A tryptophan on a β-strand, flanked by arginines and a short helix, marks this site on a DUF222 domain-containing protein from Actinomycetes. The binder is a 113-residue nanobody. Nothing here is measured: all structures and binding effects come from computational prediction.

The target sequence: MTPDEVEVALARLAAQPDSRLSARADGDATSADAHLRAAVRLRDIAVVAERLQRDAVTAARAGGASWAHVGEALGISRQAAQQRFGTREPRDLAAQERLLGPVSRADEVAQLTLAGRAGWRPVASRHGEHVLTRDPQCWEVRRVSMLGPSALGGRDGWVLATTRFPDCFQVRPAT

The starting nanobody: DVQLVESGGGLVQPGGSLRLSCAASESISEDDDMAWYRQGPGEQRELVAVIKGGGKAVYADSVKGRFTISRDNAKNMVYLLMSNLRPEDTAVYYCNRLDPGPWGQGTQVTVSS

Structure prediction before any mutation:
């Protein structure tokens, strides 16, 4: 994609209709209100894009990429890449939250499912760990590709719970 | 911070049984869910069982039917009864509240003929 094509795609995403927006149904929203909604969505898109970049760098590192390789790909020095991506802030857990990890990508779905059957729903993910919250409902958990047709859920009771590039973690009530 | 101390490990032959114990330094609330993990040689820790405050237990598929988690809140104890042990159950076993740490020393279980 060219930079201009990326801009058009992001603008369309920021302007995308939402079924809860009565202003869209009415057509009466002022242009100022519509621009402010787009600005809020673009702020949210920027936050998400930064997180996706961090996740992608972490995945590349887990796959064996050196900091020199990361730097070359991003057009920054090895030292800058390591400074920017080499340290993560410790996660502060709320009182009702717990942490599952460290856990490998190969083992994580089985462990998330076990925790889900015990009433612990995943709510945030990063490489090697998942934040869980207590939930009266018990859950099945699956992992699907962000690039696949099932990424957002919505079939067979699956709903999106959390993401870690390039993975989506979805939950469904356990029987 | 609650301190958790694991014990009851040892060397056992395949098909044998062991009972692991987890002693908590503070009262275990009836609202606390408690868990057992294990870490085999060269492996990351894996969750094997959870017991909810109300006593419902959930197990990893690899141990279901062979392991039983239980709790005695009056004694601040959590247990893991392991039966029909297999060589792949060899690991250091840890008790935890699904908390990032600190971890106890664990208790070694070795299943070998």
């Amino acid at each position: 994609m060219t930079p201009d094509e990326v801009e058009v795609a992001l603008a369309r995403l920021a302007a995308q209709p939402d079924s809860r927006l009565s202003a869209r149904a009415d057509g009466d929203a002022t242009s100022a209100d519509a621009h402010l909604r787009a600005a809020v969505r673009l702020r949210d898109i920027a936050v998400v894009a930064e997180r996706l970049q961090r996740d992608a760098v972490t995945a590349a590192r887990a796959g064996g990429a050196s900091w020199a390789h990361v730097g070359e790909a991003l057009g920054i020095s090895r030292q800058a890449a390591q400074q920017r991506f080499g340290t993560r802030e410790p996660r502060d857990l709320a009182a009702q939250e717990r942490l599952l990890g460290p856990v490998s990508r190969a083992d994580e779905v089985a462990q998330l499912t076990l925790a889900g059957r015990a009433g612990w729903r995943p709510v945030a993910s990063r490489h090697g760990e998942h934040v869980l919250t207590r939930d009266p409902q018990c859950w099945e958990v699956r992992r699907v590709s962000m690039l696949g047709p099932s990424a957002l859920g919505g079939r067979d009771g699956w709903v999106l719970a959390t993401t870690r590039f390039p993975d989506c973690f979805q939950v469904r009530p356990a029987t | 911070d609650v301190q958790l101390v694991e014990s009851g490990g040892g060397l056992v032959q395949p098909g044998g049984s062991l009972r692991l114990s987890c002693a908590a330094s503070e009262s275990i609330s009836e609202d606390d869910d408690m868990a057992w993990y294990r870490q085999g040689p060269g492996e990351q820790r894996e969750l094997v069982a959870v017991i909810k405050g109300g006593g419902k237990a959930v197990y990893a598929d690899s141990v279901k039917g062979r392991f039983t988690i239980s709790r005695d809140n009056a004694k601040n104890m959590v247990y893991l009864l392991m039966s029909n042990l297999r060589p792949e159950d060899t690991a250091v076993y840890y008790c935890n509240r699904l908390d990032p740490g600190p971890w106890g020393q664990g208790t070694q279980v070795t299943v070998s003929s």

Numbering is sequential along each chain, not by an antibody scheme, and residues are the binder's unless marked as the target's. The tryptophan is target W120. At the start, L98 in CDR3 rests against it, while D33 in CDR1 hydrogen-bonds to it and forms a salt bridge with target R134. CDR2 and the framework cover the helix. Each step makes swaps in the parent sequence, meaning the best design so far.

Q: Is L98N an improvement or a regression?

A: A large predicted regression. L98 lies against target R98 and W120 and pairs backbone to backbone with target L99. With asparagine, the nanobody cannot be placed reliably, probably because a small amide is a poor substitute for nonpolar contact with the tryptophan ring.

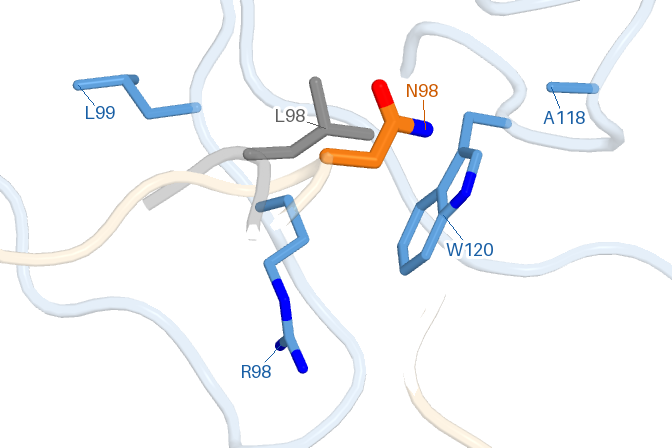
L98N laid onto the parent's pose, with the old side chain gray, the new one orange, and target R98, L99, A118 and W120 blue. Each close-up shows one of several predicted models, with close polar atoms joined by dashes; the text counts only contacts that most of the models share.

Q: How do V58Y and Y59V together change binding?

A: They erode predicted binding severely. In CDR2, V58 nestles against target L114, R117 and A118 on the helix, while Y59 only grazes it. The variant has no dependable binding position, and neither swap can be blamed alone.

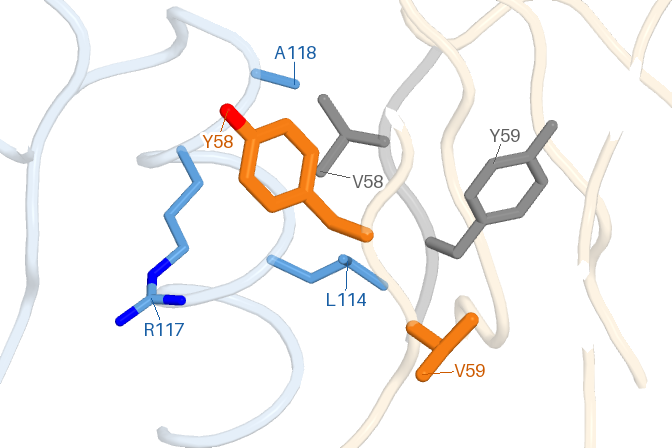
V58Y and Y59V beside target L114, R117 and A118.

Q: Does L98D make a better binder?

A: No, a far worse one is predicted. Leucine's contacts with target R98, L99 and W120 give way to an uncertain arrangement. Aspartate could in principle pair with the arginine, but burying a charge beside the tryptophan likely costs more.

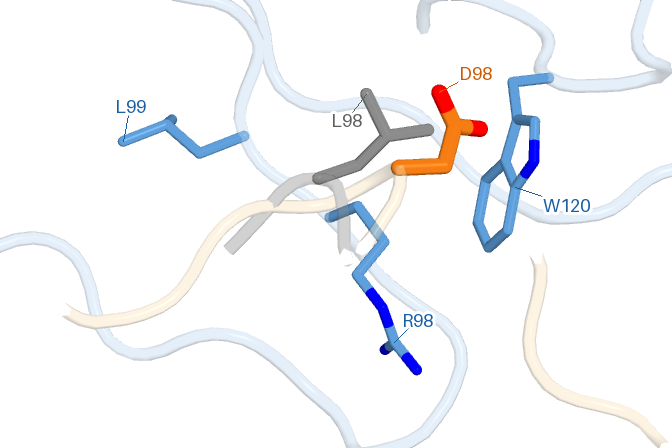
L98D laid onto the parent's pose, with target R98, L99 and W120.

Q: What is the verdict on D99W with P100R?

A: Beneficial, by prediction. D99 only skims the target, whereas W99 spreads across target R98, L100, A115, W120 and L132. R100 trades proline's contacts with target L93 and L99 for a place near the like-charged target R98. Q44 also loses its hydrogen bond to target S104, and K52 its packing against target A118. The added buried surface may outweigh these costs, though the swaps are not separated. Both enter the parent sequence.

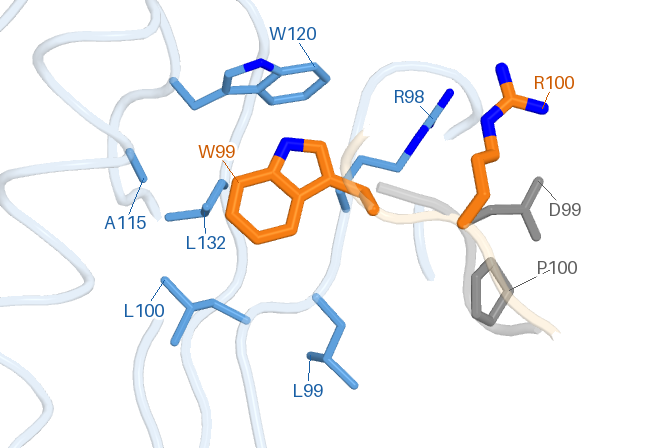
D99W and P100R, with the old binder laid onto the new pose, among target R98, L99, L100, A115, W120 and L132.

Q: Would a variant with Y59F and L98I outcompete the parent sequence?

A: Plausibly not; they look evenly matched in the prediction. F59 stays as peripheral as tyrosine. L98 now only brushes target W120, and I98 sits against it more fully. Hydrogen bonds from D31 to target R134 and D33 to target W120 return, but these contacts bring no clear gain, and the parent sequence stays.

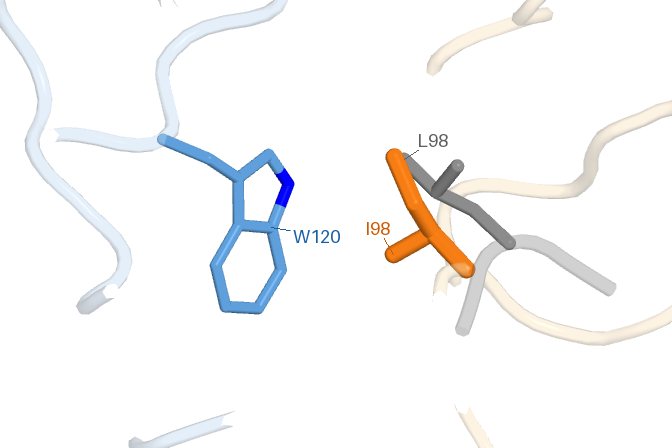
L98I beside target W120.

Q: Do D33S and R100S raise, lower or preserve binding?

A: They lower predicted binding sharply, leaving no reliable placement. Serine at 100 removes a possible repulsion from target R98, but serine at 33 cannot form the salt bridge to target R134. That loss is the likelier cause, although this step does not isolate it.

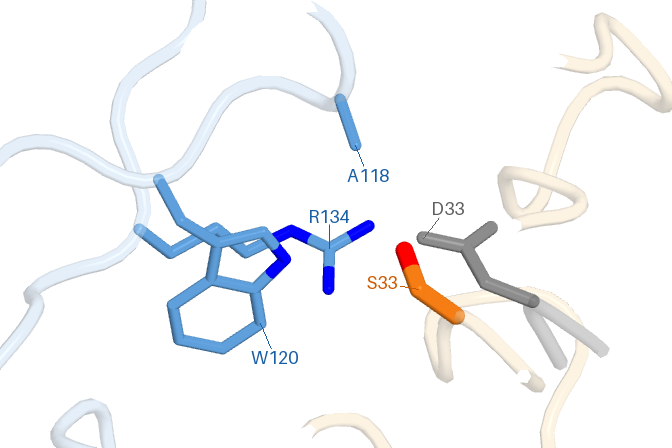
D33S with target A118, W120 and R134.

Q: Is L98Y an improvement or a regression?

A: A steep regression in the model. Leucine lightly touches target W120, and with tyrosine no convincing complex emerges. A rigid, hydroxyl-tipped ring may be too bulky here.

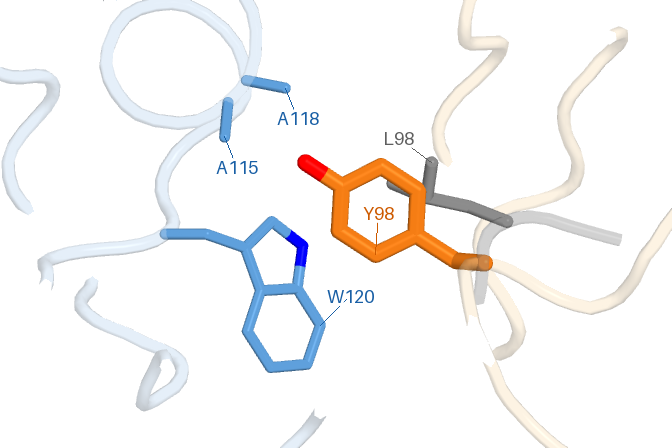
L98Y near target A115, A118 and W120.

Q: What do V58Y and L98V do to binding?

A: They leave predicted binding about as is, and neither is kept. Y58 retains contact with target R117 and A118 but loses target L114. V98 settles against target W120 as W99 leaves it, and the CDR1 hydrogen bonds return. Tyrosine can therefore fit at 58, suggesting that its earlier failure involves Y59V or the different CDR3.

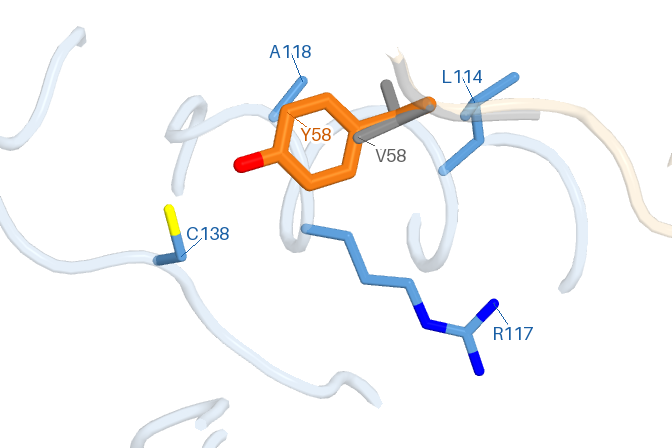
V58Y with target L114, R117, A118 and C138.

Q: Does W99P make this nanobody a better binder?

A: No, it is expected to be much worse. Tryptophan's broad contact, including target L100, W120 and L132, is replaced by no trustworthy fit. Proline removes both the large ring and a backbone NH, and may also distort CDR3.

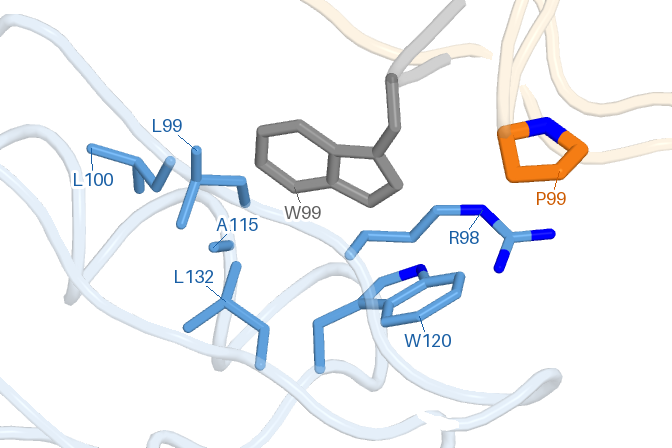
W99P laid onto the parent's pose, with target R98, L99, L100, A115, W120 and L132.

Q: And the verdict on L98M?

A: Beneficial for predicted binding. Where leucine only grazes target W120, methionine lies against it, and its backbone hydrogen-bonds to target R98. The CDR1 hydrogen bonds return and K52 again leans on target A118, although W99 withdraws from target R98 and W120. Variants with isoleucine or valine reach the ring without a gain, so methionine's flexible, unbranched shape may be the difference. M98 joins the parent sequence.

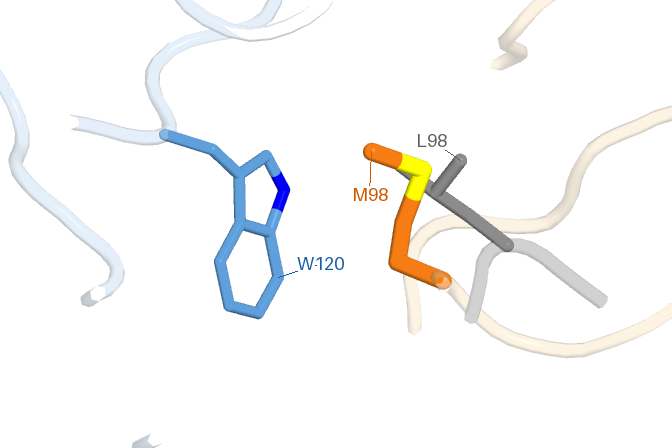
L98M beside target W120.

Q: Would M98I with W99I outcompete the parent sequence?

A: No, it is predicted to lose by a wide margin. I98 touches target R98 and W120 but lacks methionine's backbone hydrogen bond. I99 keeps tryptophan's contacts with target L99 and L100 but falls short of target L132. Adjacent β-branched residues may constrain the loop unfavorably.

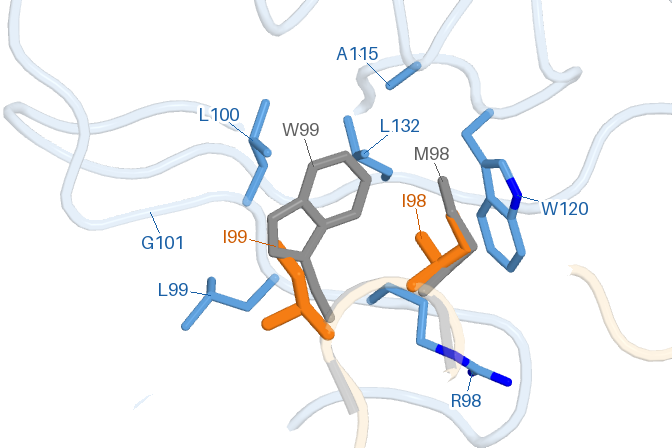
M98I and W99I among target R98, L99, L100, W120 and L132.

Q: Does D33L raise, lower or preserve binding?

A: It greatly lowers modelled binding, and the nanobody's position becomes uncertain. Leucine resembles aspartate in shape but can neither hydrogen-bond to target W120 nor pair with target R134. This lone swap points to the importance of the carboxylate.

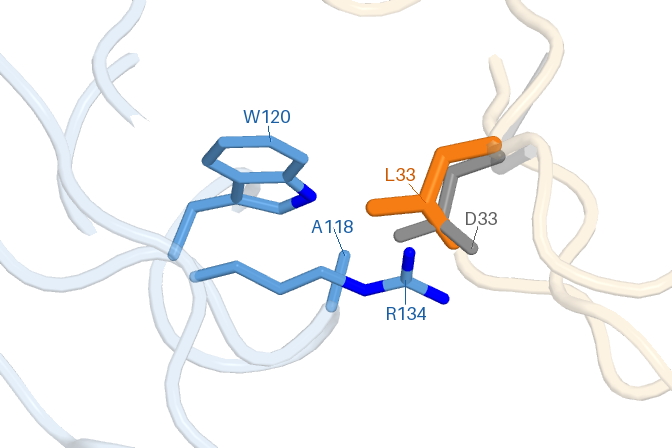
L33 from D33L laid onto the parent's pose, with target A118, W120 and R134.

Q: Are K52Y and Y59H an improvement or a regression?

A: A major predicted regression. K52 rests on target A118 and hydrogen-bonds to its backbone, despite the nearby positive charge of target R134, while Y59 hardly meets target L114. The variant finds no settled position. Losing lysine's hydrogen bond is a plausible cause, but H59 may contribute.

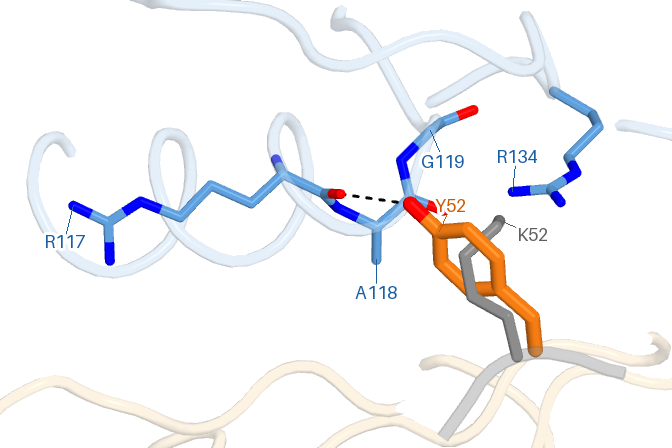
K52Y near target R117, A118, G119 and R134.

Q: How do D31W and D33F change binding?

A: They erode computed binding badly. In the parent sequence, the D31 backbone and D33 side chain both engage target R134; with aromatics, no credible complex is found. Losing the carboxylate at 33 could suffice, as D33L suggests, so the effect of W31 is unknown.

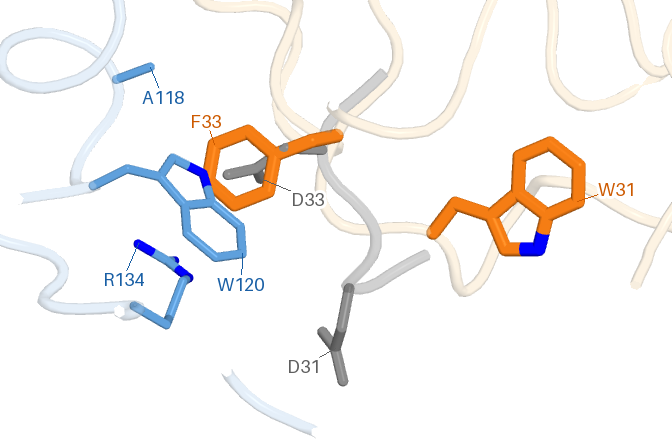
D31W and D33F with target A118, W120 and R134.

Q: Do V50G and K56S make a better binder?

A: No, a far worse one, by prediction. V50 sits against target A118, and K56 skims target R117 and C138; neither replacement keeps a lasting contact. K52 and M98 lose their hydrogen bonds, and M98 shifts from target W120 to target A118. Valine may support these neighbors, though its role is not tested alone.

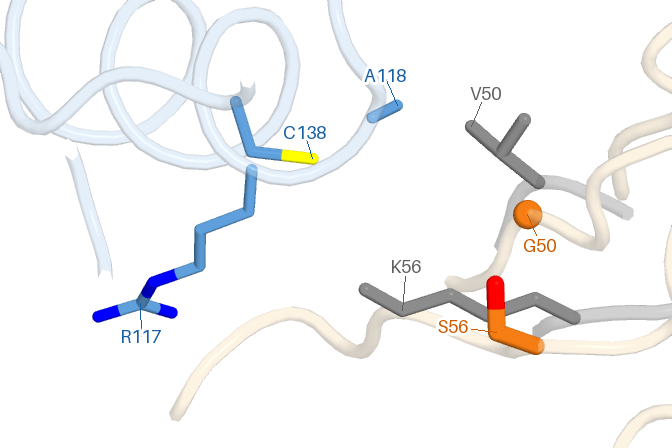
V50G and K56S near target R117, A118 and C138.

Q: What is the verdict on Y59R with W99N?

A: Beneficial in the model, and both enter the parent sequence. R59, like tyrosine, only grazes target L114. N99 exchanges tryptophan's contacts with target L99, L100 and L132 for a hydrogen bond to the backbone of target L99. An amide may suit this exposed stretch of backbone, but credit cannot be divided between the swaps.

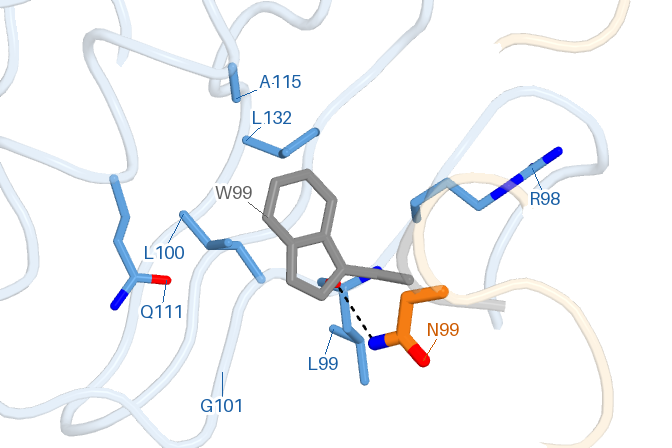
W99N among target R98, L99, L100, G101 and L132.

Q: Would D32N with N99Q outcompete the parent sequence?

A: Plausibly not; their predicted binding is on par, so neither swap is kept. Position 32 remains at the fringe of target R134. The longer Q99 leans on target L99 and moves its hydrogen bond to the backbone of target G101, while M98 loses its bond to target R98. These changes may roughly cancel.

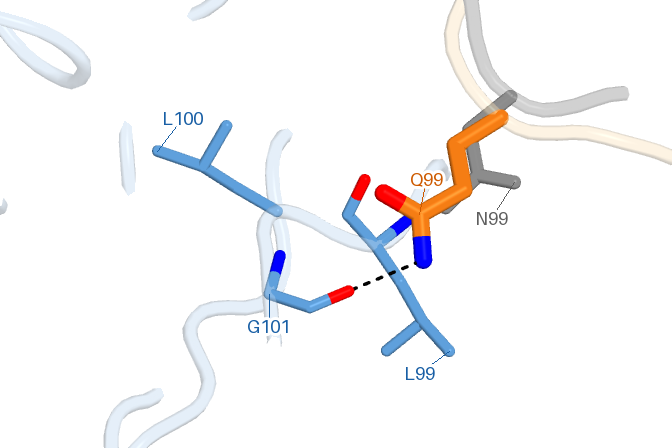
N99Q beside target L99, L100 and G101.

The best design carries Y59R, L98M, D99N and P100R. It is predicted to bind far better than the start, with a confidently modelled interface.

Its sequence: DVQLVESGGGLVQPGGSLRLSCAASESISEDDDMAWYRQGPGEQRELVAVIKGGGKAVRADSVKGRFTISRDNAKNMVYLLMSNLRPEDTAVYYCNRMNRGPWGQGTQVTVSS

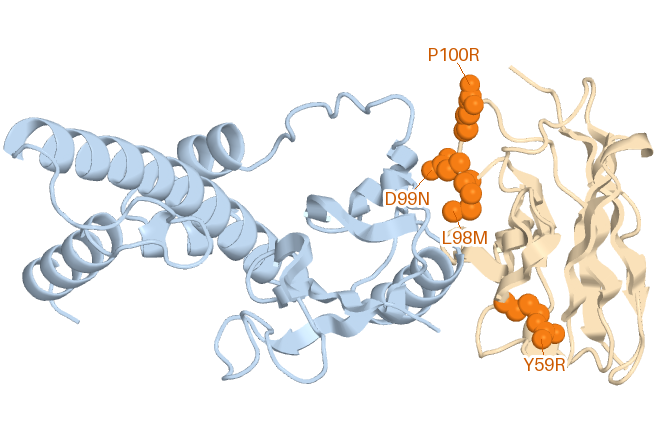
The final complex, with the target pale blue, the binder pale orange and side chains that differ from the start as orange spheres.

Against this target, the predictions favor aspartate at 33, linking target W120 and R134, and a nonpolar, nonaromatic side chain at 98, preferably methionine, against target W120. At 99 they favor an amide that reaches the target's backbone, though tryptophan also serves through packing. The target helix is covered by L47, V50 and V58, with K52 hydrogen-bonding to target A118 and D61 pairing with target R117. L47 and D61 are untested, and the arginines at 59 and 100 arrive only alongside other swaps.

The predictions disfavor removing the carboxylate at 33, placing asparagine, aspartate or tyrosine at 98, and putting proline at 99. On the weaker evidence of paired swaps, they also argue against glycine at 50, tyrosine at 52, valine at 59 and isoleucines at both 98 and 99.